The target was a DUF2218 domain-containing protein from Alphaproteobacteria, with the sequence: MSTIAAKVATPNGGKYVRQVCKHWSHKFEVEVEGDTGKVHFPSAVTTMAGDEEGIAIEITGEDKATLERLTEVVANHIDRFAFREGSLNYEWSWQ

The starting antibody Fv, numbered sequentially along each of VH and VL, was: VH: EVQLVESGGGLVKPGGSLRLSCAASGFTGTSFAMHWVRQAPGKGLEWVSSIETESGDTYYADSVKGRFTISRDNSGNSLFLQMNSLRVEDTAVYYCAREDSDIDENGTPSEEFNWGQGTLVTVSS VL: QSVLTQTPSASGTPGQRVTISCSGSRSNIGVNDVYWFQQFPGAAPQLLIYRNNKRPSGVPARFSGSKSDTSASLAISGLRSEDEAHYYCAALDAISGGGVFGGGTKVTVL

Here is the predicted structure of the unmutated complex.
């Protein structure tokens, strides 16, 4: 089990987390509490916690190559909702 | 198989109204967004309007703001475009498009962007 | 006038490489991903390239995309007669708040 994480600065963190979690709730098992969501991908689990300062993201799974691909997937989905701000800054780090 | 079928096009005079419909089928769940894109005869593609499926947020090209309204019916996977105060320059084939992305069991992403066959709107005196 | 600028036409003989350029600005291509669509005469467009350089399932490897700064490029290597079509670039624009398209490039196979 490995975990990769990022923090992303945006004034709309809660909104983006809700949008992404609602979108994925039709494709995957998603657990939501307030502006925090947990998404169960086939081979990993991501948690996202949003507020007025940004989003804290964690992706946990067994295969590091899969987790690296999922960083792109998660970032691209958030960025798609955030297109009026332009692409956000993700600084991914292994935990 | 994903299918998008547009309807409601036709001939209308300037200042008139039309309502376009798009029936979407052949996929499970919902979409990222749905779009109307138009193409005047012999011309290129022009984005008209979009709706984000979950939030319901709508977006419009400047050329149609205040005249066109995008909406959808969640239960039927139907997309609509209400077009008011039509002008000659609105003459085009109007395409419905569905935008979505997916992840397979290995975490490999893919994107879908499906188009209907279009419905012709002619605005002419 | 299209927001993204493409040359109106390009041509090549079978087997050649054809490159199509798409020029935008910081608010679209500069900060958002580029998409390419292929449209055959009389047909609806189809997705060819997403997120700058990725191919959907079923799109041959001879199609490739790239992006640098505020410009994007589509290359068709090993040109075939069935590649004769119009090609459109597109991106989301952060200022206008919607999608923008190029004017299209007609590719002719000689």
């Amino acid at each position: 089990m490995s975990t990769i994480a990022a923090k992303v600065a945006t004034p709309n963190g809660g909104k983006y987390v809700r949008q992404v979690c609602k979108h994925w709730s039709h494709k995957f098992e998603v657990e939501v509490e307030g502006d925090t969501g947990k998404v169960h991908f086939p081979s990993a689990v991501t948690t996202m916690a949003g507020d007025e300062e940004g989003i804290a993201i964690e992706i946990t799974g067994e295969d590091k190559a899969t987790l690296e691909r999922l960083t792109e997937v998660v970032a691209n989905h958030i960025d798609r909702f955030a297109f009026r701000e332009g692409s956000l800054n993700y600084e991914w780090s292994w935990q | 198989e994903v299918q998008l079928v547009e309807s409601g096009g036709g001939l209308v005079k300037p200042g008139g109204s039309l309502r376009l419909s798009c029936a979407a089928s052949g996929f499970t769940g919902t979409s990222f967004a749905m779009h109307w894109v138009r193409q005047a005869p012999g011309k290129g593609l022009e984005w008209v309007s979009s709706i984000e499926t979950e939030s319901g947020d709508t977006y419009y090209a400047d050329s149609v703001k205040g005249r066109f309204t995008i909406s959808r019916d969640n239960s039927g996977n139907s997309l609509f475009l209400q077009m008011n105060s039509l002008r000659v320059e609105d003459t085009a084939v109007y395409y419905c498009a569905r935008e979505d992305s997916d992840i397979d069991e290995n975490g490999t992403p893919s994107e879908e962007f499906n188009w209907g066959q279009g419905t012709l709107v002619t605005v002419s005196s | 006038q299209s927001v993204l600028t493409q040359t109106p036409s390009a041509s090549g003989t079978p087997g050649q490489r054809v490159t199509i350029s798409c020029s935008g600005s910081r608010s679209n291509i500069g900060v958002n991903d580029v998409y390419w669509f292929q449209q055959f005469p009389g047909a609806a467009p189809q997705l060819l390239i997403y997120r700058n350089n990725k191919r959907p399932s079923g799109v041959p490897a001879r199609f490739s995309g790239s992006k640098s700064d505020t410009s994007a490029s589509l290359a068709i290597s090993g040109l075939r007669s069935e590649d004769e079509a119009h090609y459109y670039c597109a991106a989301l624009d952060a200022i206008s708040g919607g999608g923008v398209f190029g004017g299209g490039t007609k590719v002719t196979v000689l």

All structures and changes in binding described here were computed, not measured.

The first variant, VH E111->G, removed a CDR-H3 glutamate that had no persistent contact with the target. Its predicted binding was on par with that of the starting design, which remained the running best. The glycine made no contact either, suggesting that the side chain contributed little.

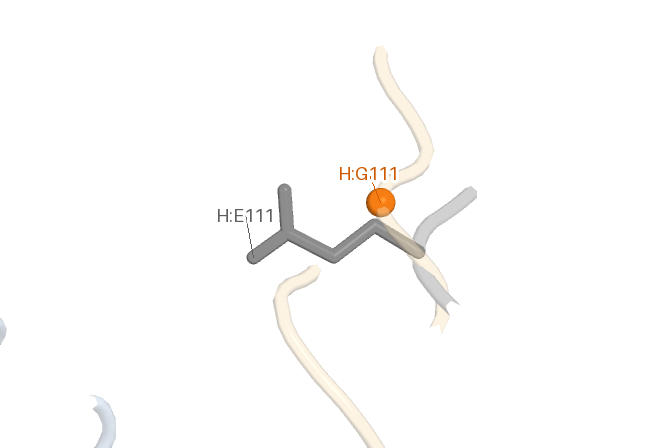
VH E111->G, with the old side chain gray and the new orange; target residues, blue in other close-ups, are too distant to appear. These views use one predicted model apiece and draw its polar contacts as dashes; the description keeps to bonds found in a majority of the models.

The binder was next altered by VH T30->S in CDR-H1 and VL R51->S in CDR-L2, where the original residues rested against target H26 and N76, respectively. Its modelled grip stayed about as it was, and neither mutation was kept. VH S30 still met target H26, whereas VL S51 only grazed target N76, so the arginine's contact seemed dispensable.

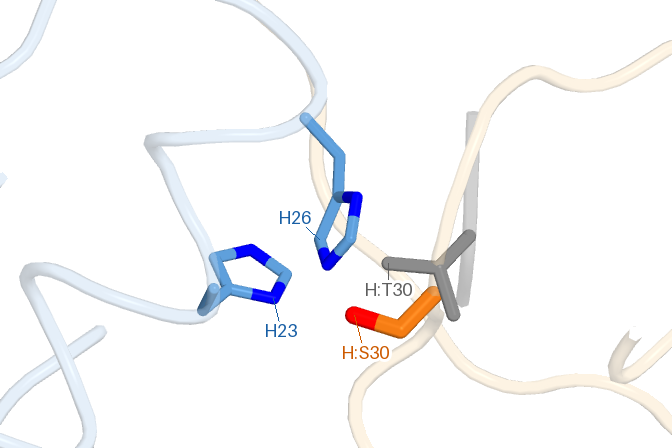
VH T30->S beside target H23 and H26.

VH P109->E replaced a CDR-H3 proline that lay against target V73. Predicted affinity turned out higher, and this variant became the running best. The glutamate kept that contact, while VL V31 gained a hydrogen bond between its backbone and that of target S87. Since proline restricts the backbone, its removal may have let the loop settle more favorably.

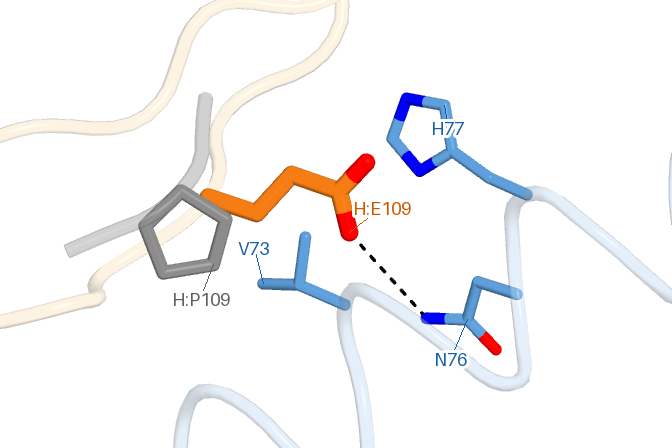
VH P109->E with target V73, N76 and H77.

VL I95->R put a positive charge at a CDR-L3 position that had no lasting target contact. It left the predicted interaction essentially alone and was not retained. The arginine likewise found no partner.

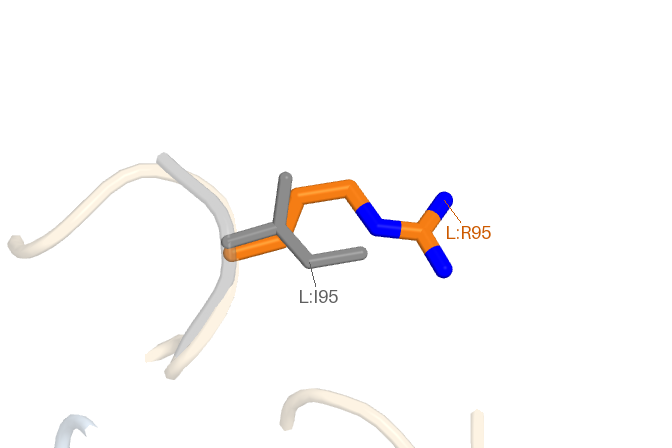
VL I95->R, with no target residue near enough to draw.

The VL N32->G variant removed a CDR-L1 side chain that hydrogen-bonded to the backbone of target F83. Its computed binding roughly matched that of the running best, which stood. The glycine made no stable contact and VL V31 lost its bonds to target S87, but new salt bridges from VH E52 to target R80 and R84 may have compensated.

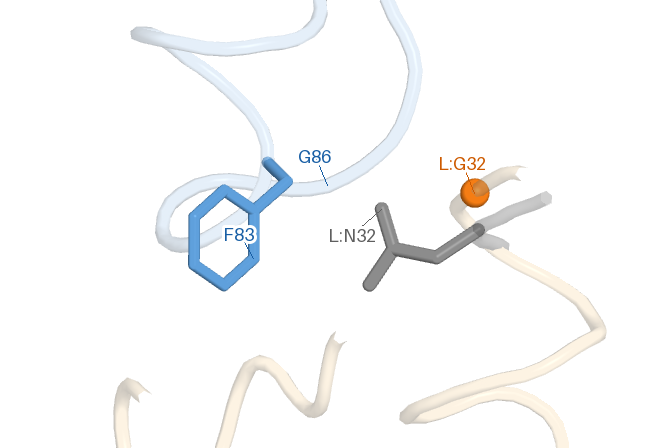
VL N32->G beside target F83 and G86.

VH G107->L altered a CDR-H3 glycine that only brushed target T66, R69, L70 and V73. The predicted grip tightened, and the mutation was carried forward. The leucine nestled against target F41, P42 and L70, probably burying nonpolar surface that glycine could not cover. Polar contacts shifted too: VH D102 replaced VH D100 in a salt bridge with target K27, VH D57 paired with target K15, and CDR-H2 lost hydrogen bonds to target Q19 and H26.

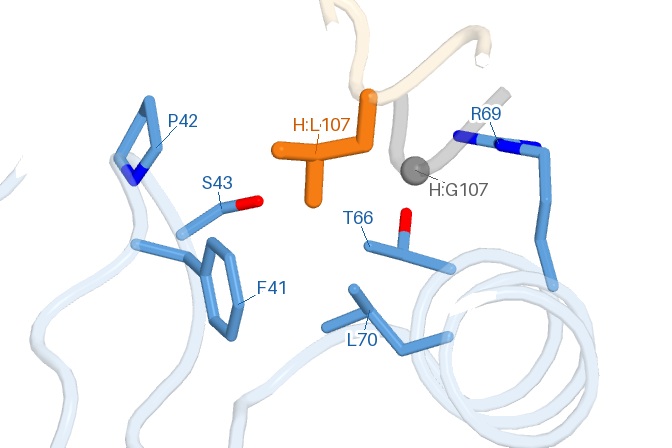
VH G107->L among target F41, P42, S43, T66, R69 and L70.

VH F32->L in CDR-H1 was combined with VH S55->L in CDR-H2. The phenylalanine had contacted target H23, H77, R80 and F81, while the serine scarcely reached target Q19. Predicted affinity proved little changed, and both mutations were dropped. VH L32 kept all those partners but H77, and VH L55 lay against target K15 and Q19. A loss and a gain may have cancelled, although neither mutation was tested alone.

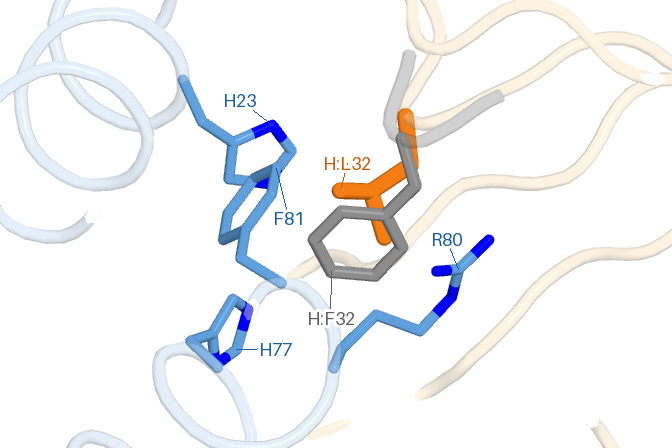
VH F32->L with target H23, H77, R80 and F81.

VH D102->N neutralized the CDR-H3 aspartate paired with target K27. It had no clear effect on the modelled interaction and was set aside. The asparagine hardly touched the lysine, but VH D100 resumed the salt bridge, suggesting that either aspartate could supply the charge.

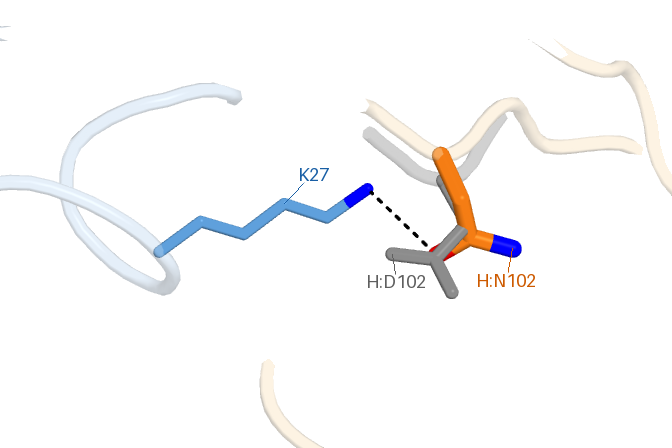
VH D102->N beside target K27.

In the VH D100->P variant, proline replaced a CDR-H3 aspartate that hydrogen-bonded to target H23. Binding was predicted to be weaker than that of the running best, so the aspartate stayed. The proline did not engage the target, VH S101 switched its hydrogen bond from target H77 to H23, and the salt bridges to target K15 and K27 disappeared. Both the missing carboxylate and the constrained backbone could have disturbed this polar network.

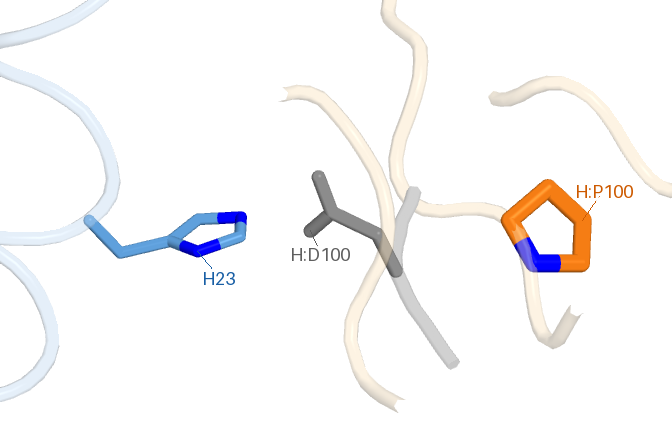
VH D100->P beside target H23.

VH E109->L changed a glutamate that by then lay against target V73 and H77 and hydrogen-bonded to target N76 and H77. The computed grip held about steady, and the glutamate was retained. Leucine contacted target V73 and N76 without hydrogen bonds, implying that the earlier gain here did not require a charged side chain.

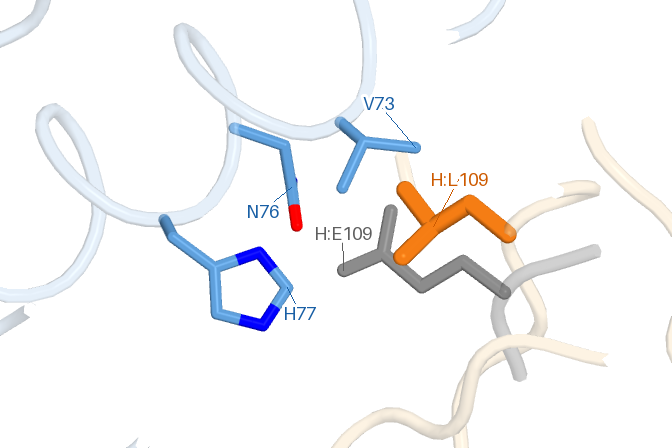
VH E109->L with target V73, N76 and H77.

VH D104->F replaced a CDR-H3 aspartate that had no consistent partner on the target. Predicted affinity came out lower, and the variant was discarded. The phenylalanine had no partner either, and the contacts explained little beyond a loss of packing between VH E109 and target H77. The aspartate may have supported the loop's shape.

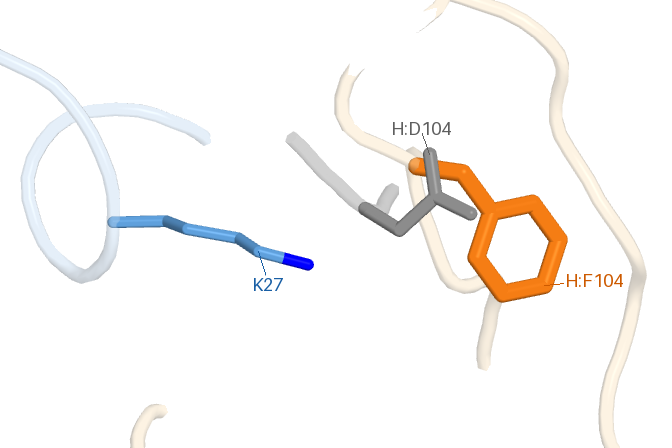
VH D104->F with target K27.

VH S55->T added a methyl group to the CDR-H2 serine that skimmed target Q19. It left the predicted interaction much as it was and was not adopted. Threonine sat more closely against that glutamine, a gain perhaps offset by loss of the salt bridge between VH D57 and target K15.

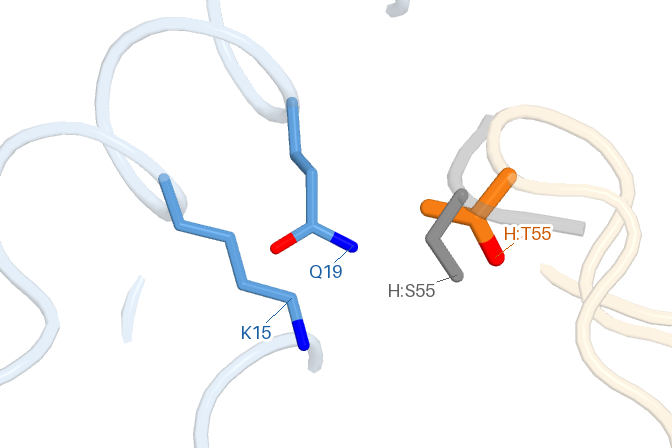
VH S55->T near target K15 and Q19.

Another variant paired VH L107->W with VH E109->T, replacing the leucine on target F41, P42 and L70 and the glutamate on target V73, N76 and H77. Its modelled binding was weaker than that of the running best, and neither mutation was kept. Tryptophan spread onto target S43, T66 and R69 but lost F41, while threonine retained only the hydrogen bond to target N76. The ring may have been too bulky or the threonine too short; their effects could not be separated.

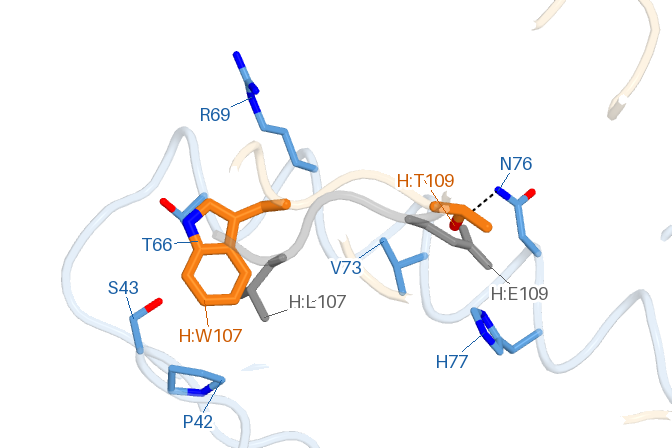
VH L107->W and VH E109->T with target P42, S43, T66, R69, V73, N76 and H77.

The reversion VH E109->P removed the same hydrogen-bonding glutamate on its own. The predicted grip loosened, and the running best stood. Proline touched only target V73, and VH S101 lost its bond to target H77. As leucine had been tolerated, proline's rigidity or short reach was a likelier cause than the missing charge.

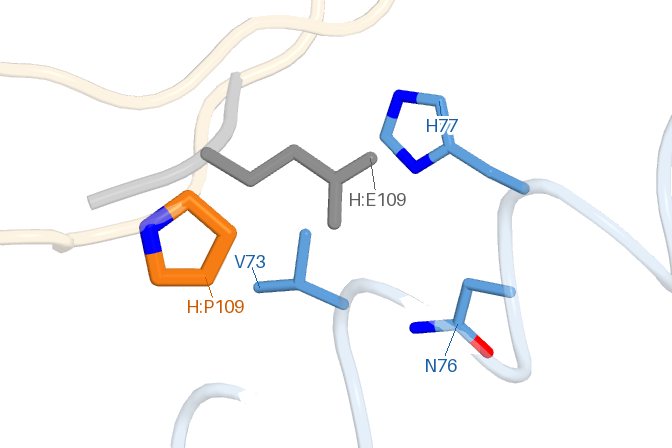
VH E109->P with target V73, N76 and H77.

VL N32->L in CDR-L1 came together with VL G98->L in CDR-L3. The asparagine had leaned on target F83 and bonded to its backbone, whereas the glycine only grazed that residue. Predicted affinity rose, making this variant the running best. VL L32 covered target F83 and G86, VL L98 made no sustained contact, and VL V31 lost its bonds to target S87. Nonpolar packing on the target's aromatic ring was a plausible reason, but neither mutation could be credited alone.

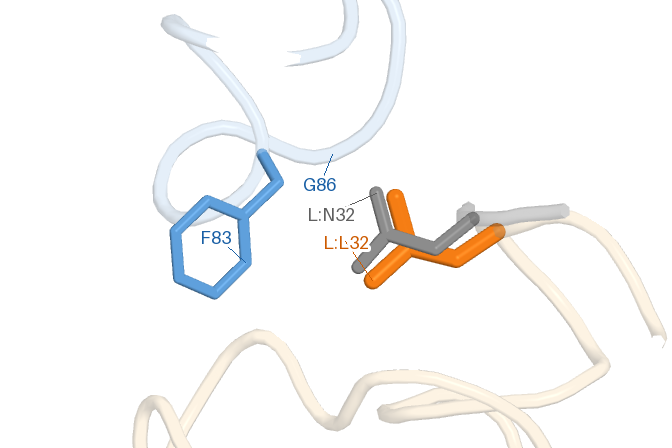
VL N32->L beside target F83 and G86.

VH G29->N added a side chain to a CDR-H1 position in marginal contact with target H26. It made no appreciable difference to the computed interaction and was left out. The asparagine remained just as peripheral, and new packing of VH T30 against the same histidine apparently added little.

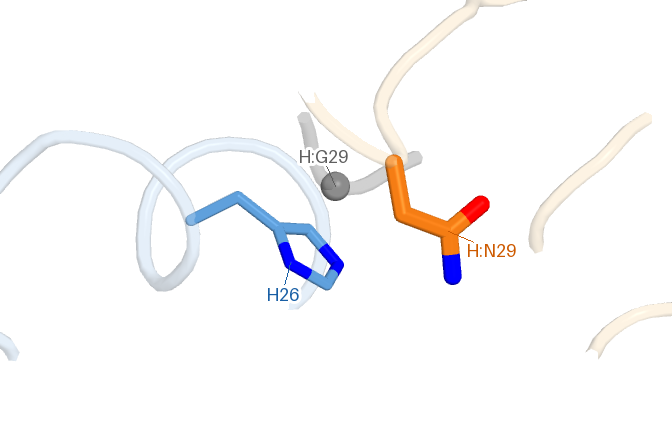
VH G29->N near target H26.

VH E52->K in CDR-H2 was combined with VH D100->H in CDR-H3. The glutamate had formed a salt bridge with target R80 and touched target F83, and the aspartate had bonded to target H23. This variant's predicted binding was far weaker than that of the running best, and it was rejected. Both new residues made only glancing contacts, and VH F32 came away from target H23, H77 and R80. Repulsion between the lysine and target R80 was a reasonable explanation, though the histidine may have shared the blame.

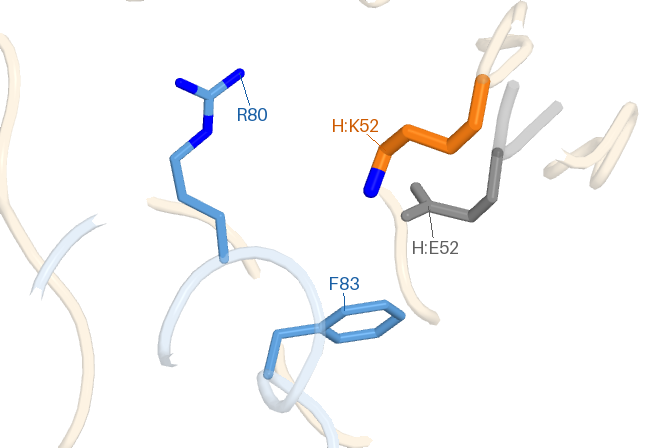
VH E52->K with target R80 and F83.

The best design overall thus carried VH G107->L, VH P109->E, VL N32->L and VL G98->L. It was predicted to bind far better than the start, with a confidently modelled interface, and its sequence was: VH: EVQLVESGGGLVKPGGSLRLSCAASGFTGTSFAMHWVRQAPGKGLEWVSSIETESGDTYYADSVKGRFTISRDNSGNSLFLQMNSLRVEDTAVYYCAREDSDIDENLTESEEFNWGQGTLVTVSS VL: QSVLTQTPSASGTPGQRVTISCSGSRSNIGVLDVYWFQQFPGAAPQLLIYRNNKRPSGVPARFSGSKSDTSASLAISGLRSEDEAHYYCAALDAISGLGVFGGGTKVTVL

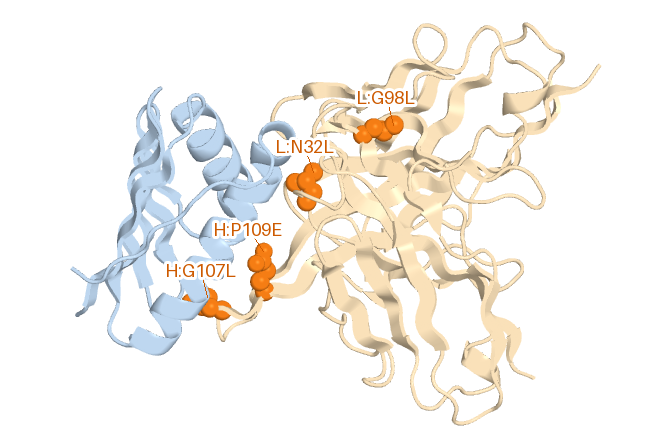
The final complex, with the target pale blue, the binder pale orange and side chains that differ from the start as orange spheres.

Taken together, the predictions favored nonpolar side chains on two target patches. In CDR-H3, VH L107 covered target F41, P42 and L70, beside VH I103 on target W24, F28 and V73. Around target F83 lay VH Y59, VL L92 and VL L32, the last tested only with VL L98. The favored design also met the target's basic residues with acids: VH E52 and E99 at target R80, and VH D100 or D102 at target K27. VH position 109 accepted either glutamate or leucine. The predictions argued against proline at VH 100 or 109, phenylalanine at VH 104, tryptophan at VH 107 together with threonine at VH 109, and above all lysine at VH 52 together with histidine at VH 100.